# Design review: a minibinder for a Micrococcales alpha/beta hydrolase-fold protein

The binder covers a surface made mostly of loops on its target, an alpha/beta hydrolase-fold protein from Micrococcales. Aromatic and aliphatic side chains lie there among glycines and a few charged residues. All structures and binding outcomes here come from computation, with nothing measured experimentally.

Target sequence: MTALMSITSPTWPAPDSPSRRPLLLLLHGYGADERDLAGLAPLLPIGVPWASVRAPLEMGFGGAAWFPLSPPTLDYSADAVRAATGDLWRWIDDHAPADAPLVPIGFSQGGLMALELLRTLPERIVGTVVLSGFVADVPDADDARLAEARPRVLWVRGDADAVIPPAQVARMERWLPMHASPSMRVHPGLGHGTDERVMADVVEFLEEIGVGTGA

Starting binder, a helical design of 63 residues: SSEEEARFLAMLLAEGNFSREEYVGKMERAYDNNPEFARLLMEFLVERKPELEEAFEEFLDSL

Predicted structure:
Amino acid sequence: MTALMSITSPTWPAPDSPSRRPLLLLLHGYGADERDLAGLAPLLPIGVPWASVRAPLEMGFGGAAWFPLSPPTLDYSADAVRAATGDLWRWIDDHAPADAPLVPIGFSQGGLMALELLRTLPERIVGTVVLSGFVADVPDADDARLAEARPRVLWVRGDADAVIPPAQVARMERWLPMHASPSMRVHPGLGHGTDERVMADVVEFLEEIGVGTGA
Amino acid sequence: SSEEEARFLAMLLAEGNFSREEYVGKMERAYDNNPEFARLLMEFLVERKPELEEAFEEFLDSL
């Protein structure tokens, strides 16, 4: 059981606040840290509260991970994914108002975590952003609520991404249309990373779901 | 193994497109924590980004 560290924007509400403002959760990739996606905050809509949460597993060079990954197939333990998801929900319960909707924005392994928040408590989520990510293959998962609700998900990736195996890309291509109302973007020449095109897609999606516009 | 883990992380770091200075900083932190692992990581990162070799050698020479 791990209490997670984080960076929050100055506009982040007190956890006992009655605030219902949507909250962005920035979830970094394997081996990065809470400063990684927080560096993109200037590109996010002005005034929208955000937090960047540090993953629980320290990697020894200053980076962190949500769960261990085995190359090249990116194998992982379902139990490790569940443990990281539990730690993240505990952070949310401790730091975010109970009635505030969440928009997880995750990169790579953090994108899987964003989908796990959606899959485990969809009523708290008003939009999900997956950047170069993948979806957990959990044999006993019950995604029936998602298939009915079809929540909004943005999935952005590069066509030159050599990190996410083709099998995981294919799995996302099958899973998202069955369980979400997805927006899918593939950027030519982009590897495993983010650029201005990716961030423009994120901002457009947030506006579409009413985050940052007052709509 | 440590070798497999270093290769995987080198692949991820190479995709990050960091500056030369940023790569050296990351290797310095890695070296402070685990010199053997950091040397493997630098070796595999140079395989993917040969332009980093000179900067990493300068770092190692400064130790």

Each mutant is built on the incumbent, the best design so far, and compared with it.

## Helix 1 and the target loops

For the L9I and M11L mutant, the interface is predicted to bind better. In helix 1, Ile9 keeps leucine's contact with target Phe61 and adds target Tyr30, while Leu11 rests against target Val163, which methionine only grazed. Together they appear to outweigh the lost contact between binder Phe8 and target Leu74. Both changes are carried forward.

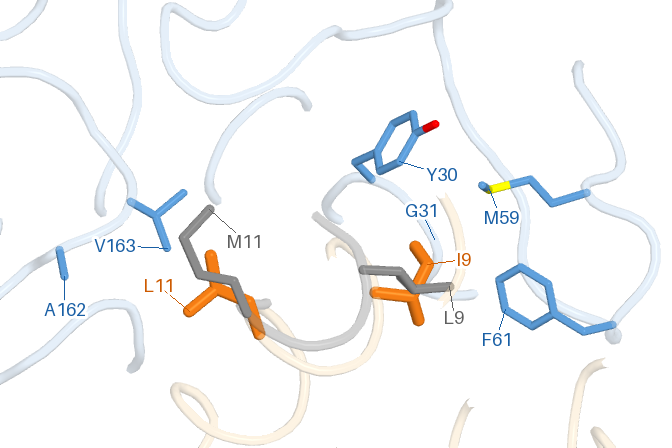
L9I and M11L near target Tyr30, Phe61 and Val163, with old side chains gray, new ones orange and target residues blue. Only one of the repeated predictions is pictured each time, with dashes for its possible hydrogen bonds; the description keeps to bonds found in a majority of the models.

Introducing L13A, E15G and K26F sharply lowers predicted affinity, and the binder cannot be placed reliably. Leu13 has no stable target contact, but Glu15 hydrogen-bonds to the backbone of target His192, and Lys26 forms a salt bridge with target Asp36. Losing these polar groups may be responsible, and glycine may also loosen the helix. The incumbent stays.

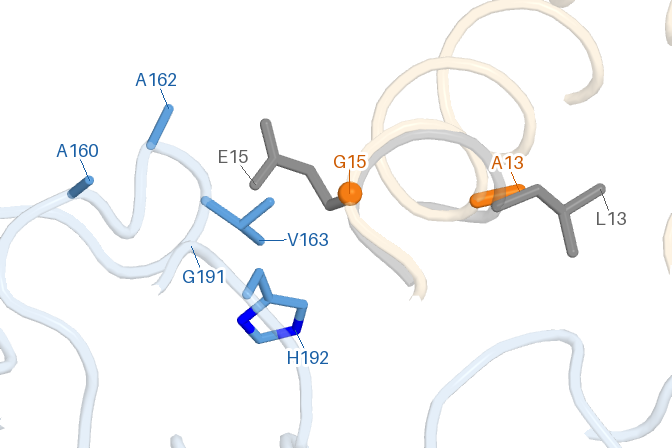
E15G and L13A laid onto the earlier design's pose, near target Val163, Gly191 and His192.

Once L12I and E15D are in the sequence, computed affinity is lower. Leu12 spans target Tyr30 and Val163, whereas isoleucine reaches only Tyr30. Asp15 lies against target Gly191 and His192 but lacks glutamate's hydrogen bond. Either loss could matter, despite new contacts from binder Phe8 to target Leu69 and Leu74, and the pair is dropped.

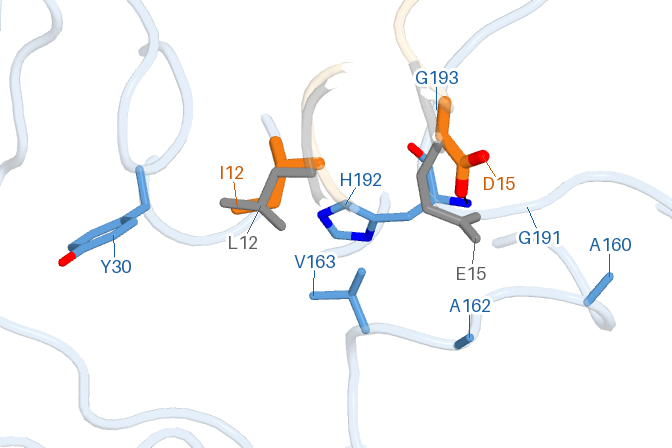
E15D and L12I with target Tyr30, Val163, Gly191 and His192.

F8D with K26L is expected to weaken binding greatly, and no dependable complex emerges. Aspartate puts a charge where the Phe8 ring meets target Tyr30 and Pro71, and leucine cannot replace the salt bridge from Lys26 to target Asp36. Both are plausible costs, and neither change is kept.

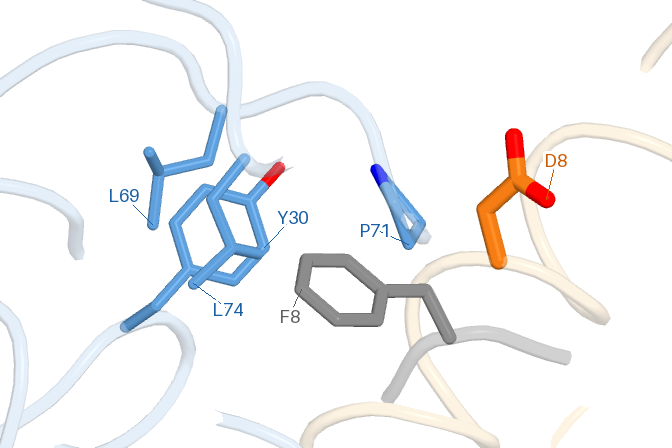
F8D beside target Tyr30, Leu69, Pro71 and Leu74.

## Around target Tyr30 and Phe61

For the E5A and L11E mutant, modelled binding is far worse, with the binder's placement uncertain. Glu5 hydrogen-bonds to target Tyr30 and lies against it and Met59; alanine's side chain cannot make that bond. Meanwhile, a carboxylate at position 11 probably suits nonpolar target Val163 less than leucine does. The mutant is discarded.

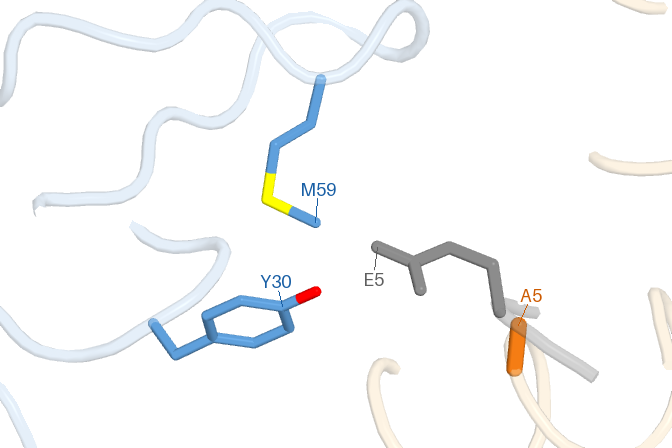
E5A next to target Tyr30 and Met59.

Introducing E5W and N33S lowers predicted affinity. Trp5 touches target Tyr30 and Pro71 without glutamate's hydrogen bond, and Ser33 exchanges asparagine's contact with target Phe61 for a bond to the backbone of target Gly60. The binder shifts, gaining some packing but losing the Glu15 bond to target His192 and the Lys26 salt bridge. The extra packing seems insufficient compensation, so the incumbent remains.

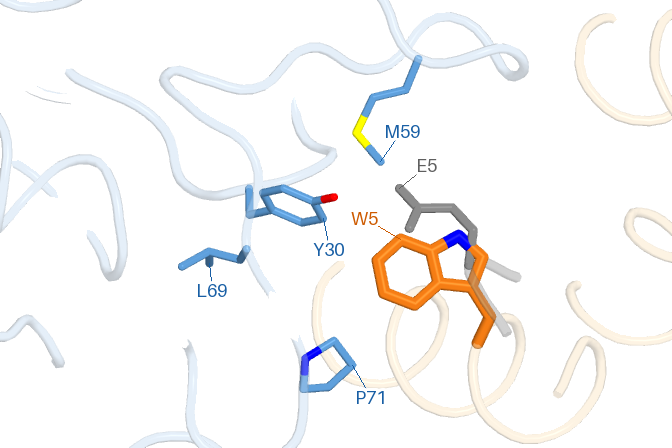
E5W among target Tyr30, Met59, Leu69 and Pro71.

With F18Y and N33H in place, affinity is predicted to be higher. Phe18, in a binder loop, has no lasting target contact, but tyrosine adds a hydroxyl and hydrogen-bonds to target Asp36. On helix 2, His33 retains asparagine's contact with target Phe61 and extends to Gly62. Either could supply the gain, and both join the incumbent.

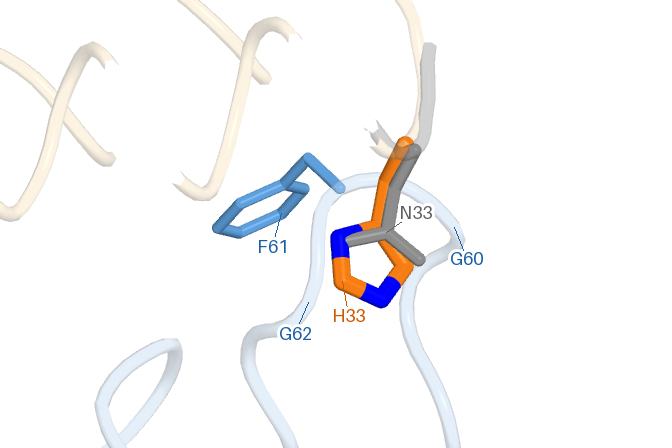
N33H alongside target Gly60, Phe61 and Gly62.

E5M with R20E is expected to weaken binding. Met5 still lies against target Tyr30 but gives up the hydrogen bond, while position 20 in helix 2 makes no consistent target contact in either form. The lost bond is the likelier cause, although the charge reversal cannot be excluded. Neither change is retained.

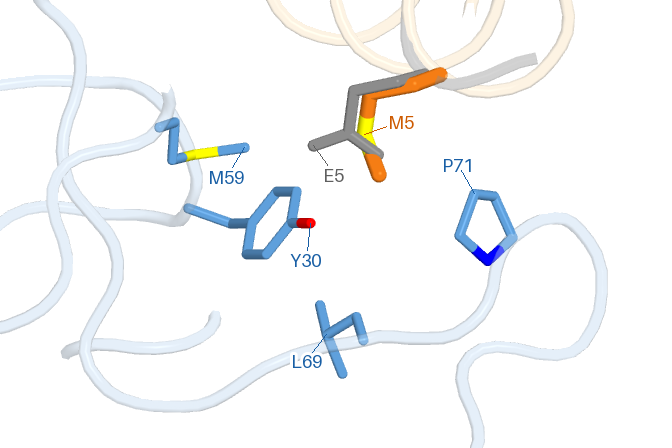
E5M with target Tyr30, Met59, Leu69 and Pro71.

## From target Tyr30 to Val163 and His192

For the I9V, L11M and E15D mutant, the interface is computed to bind far worse. The smaller Val9 holds target Phe61 but loses Tyr30, Met11 only brushes target Val163, and Asp15 touches target His192 without bonding to its backbone. Binder Glu5 also lets go of target Tyr30. This suggests a loosening along helix 1, and the mutant is set aside.

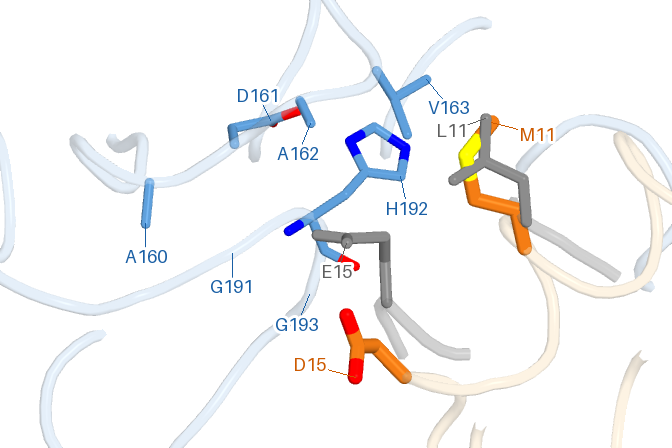
E15D and L11M near target Ala162, Val163 and His192.

Introducing E5I, I9K and F37Y greatly reduces predicted affinity and leaves no credible bound arrangement. Ile5 cannot reproduce glutamate's bond to target Tyr30, and Lys9 brings a charge to isoleucine's place against target Tyr30 and Phe61. In helix 3, Tyr37 adds a hydroxyl to a ring that also meets target Phe61. Any of these could contribute, and none is kept.

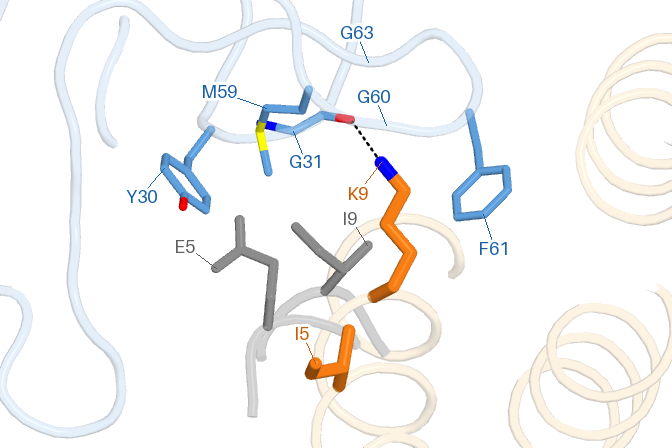
I9K and E5I beside target Tyr30, Met59 and Phe61.

Once E15D, E22Q and L63V are present, modelled affinity is higher, and this mutant becomes the incumbent. Asp15 loses the backbone bond to target His192 but still touches that residue and adds target Gly191. Binder positions 22 and 63 have no persistent target contacts before or after. The contacts do not explain the gain, but the result cautions against blaming E15D alone for the earlier losses.

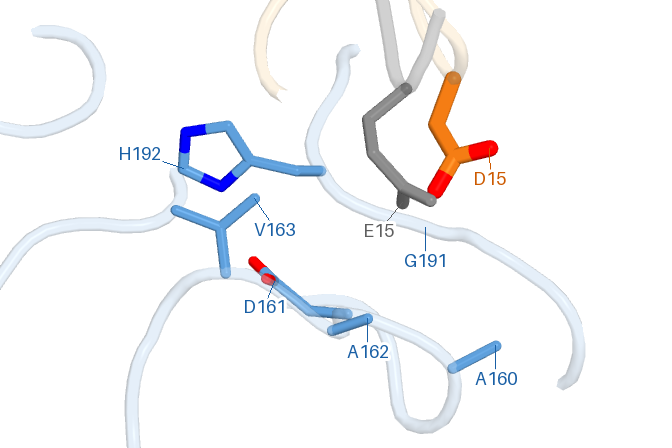
E15D with target Asp161, Ala162, Gly191 and His192.

The combination of I9V, L11F and D15S is expected to weaken binding severely. Phe11 maintains leucine's contact with target Val163, while Ser15 keeps target His192 and loses Gly191. As in the previous valine mutant, binder positions 9 and 5 both lose target Tyr30, hinting that isoleucine's extra carbon helps seat the helix. Binder Ala30 gains contact with target Phe61, but the incumbent stands.

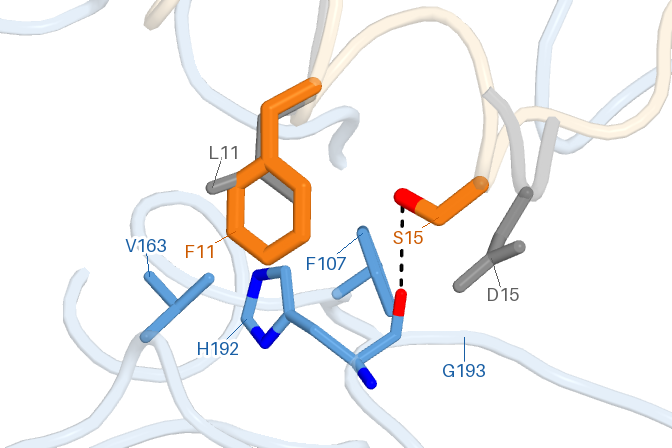
D15S and L11F, with the old binder laid onto the new pose, near target Phe107, Val163 and His192.

For the L12Q and G16N mutant, predicted binding is much worse. Gln12 keeps target Val163, adds His192 and hydrogen-bonds to target Ser108 and the Tyr30 backbone, but it loses leucine's packing against Tyr30. Binder Glu5 loses its packing there too. Gly16 grazes target His192, and asparagine merely skims this and nearby residues. The new bonds may not repay the cost of burying a polar amide, and both changes are dropped.

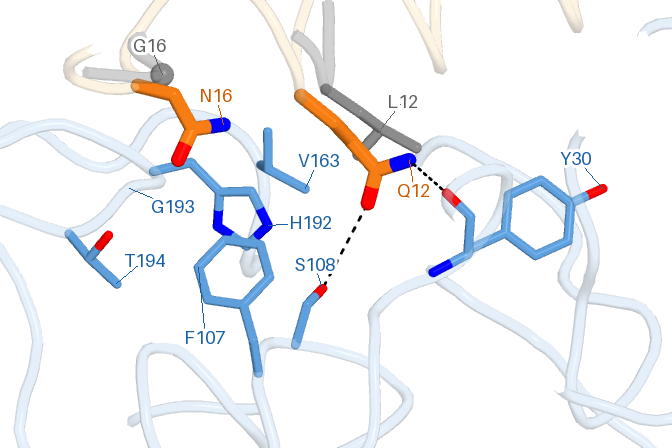
L12Q and G16N among target Tyr30, Ser108, Val163 and His192.

## The supporting helices and the helix 1 face

Introducing Y23L and V46A raises predicted affinity, and both are carried forward. These positions, in helices 2 and 3, make no regular target contact in either version. Elsewhere, binder Asp15 gains packing and a backbone hydrogen bond with target Ala162, although it also nears the like charge of target Asp161. An indirect adjustment of the binder's helices may be responsible.

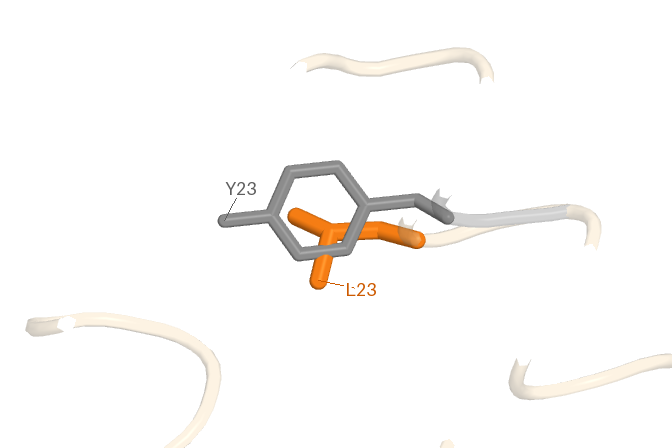
Y23L, with no target residue close enough to be drawn.

Once I9L and L11M restore the starting residues, computed affinity is lower, so the incumbent is retained. Position 9 still meets target Tyr30 and Phe61, and position 11 still meets target Val163. These unchanged partners leave the loss unexplained, though side-chain shape may matter. The result agrees with the first mutant in favoring Ile9 and Leu11 as a pair.

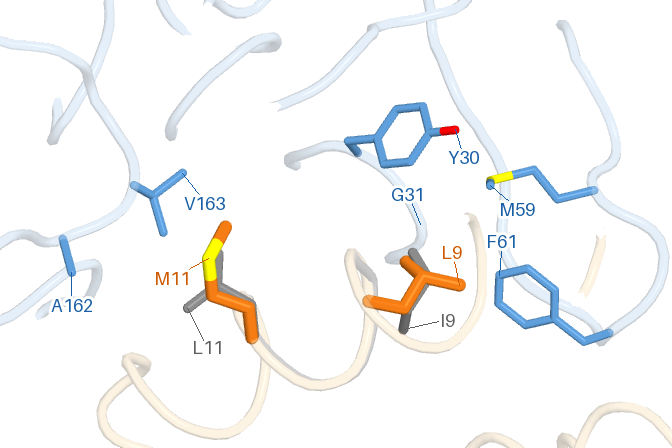
I9L and L11M near target Tyr30, Phe61 and Val163.

F8W with N17Y and R29F is expected to weaken binding greatly. Compared with phenylalanine, Trp8 gains target Val163 but loses Leu69. Tyr17 replaces asparagine's bond to the backbone of target Thr194 with packing against Thr194 and Leu40. Phe29 touches target Gly62, whereas arginine lies beside the like-charged target Arg35. Binder Glu5 also loses target Met59, and binder Asp15 loses target Ala162. The bulky rings may disturb the fit, and none is adopted.

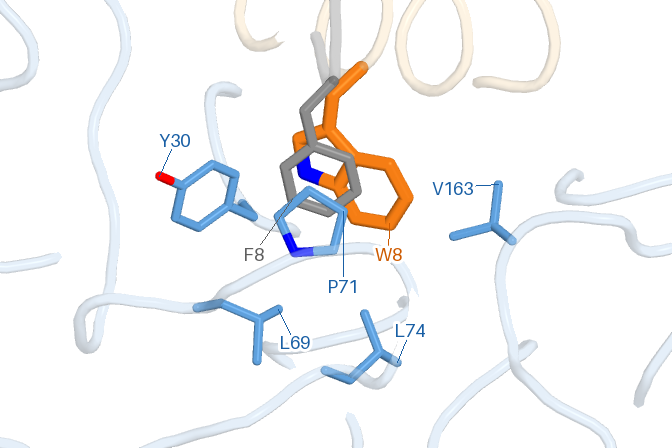
F8W amid target Tyr30, Leu69, Pro71, Leu74 and Val163.

## The whole interface

The best design is the incumbent established by Y23L and V46A, which also carries L9I, M11L, E15D, F18Y, E22Q, N33H and L63V. It is predicted to bind far better than the start, with a confidently modelled interface.

Final sequence: SSEEEARFIALLLADGNYSREQLVGKMERAYDHNPEFARLLMEFLAERKPELEEAFEEFLDSV

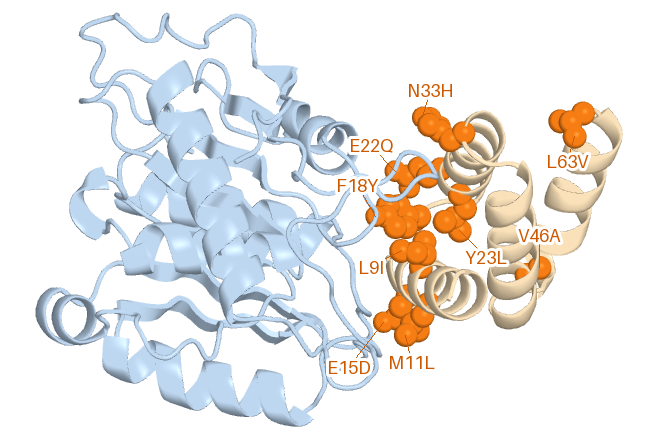
The final complex, with the target pale blue, the binder pale orange and side chains that differ from the start as orange spheres.

The predictions favor a closely fitted nonpolar face on helix 1. Binder Phe8 covers target Tyr30, Leu69, Pro71 and Leu74, Ile9 spans target Tyr30 and Phe61, and binder Leu11 and Leu12 meet target Val163, with Leu12 also reaching Tyr30. Binder Ala30, His33 and Phe37 gather around target Phe61.

Around that face, they favor polar side chains with specific partners: Glu5 for target Tyr30, Asp15 for the backbone of target Ala162 and His192, Asn17 for the backbone of target Thr194, and Tyr18 and Lys26 for target Asp36.

They disfavor mutants that put charged or polar residues on the nonpolar face, shrink Ile9 to valine, replace Glu5 or Lys26, or add bulky rings at positions 8, 17 and 29 together. Every mutant combines changes, so each preference at a single position remains an inference.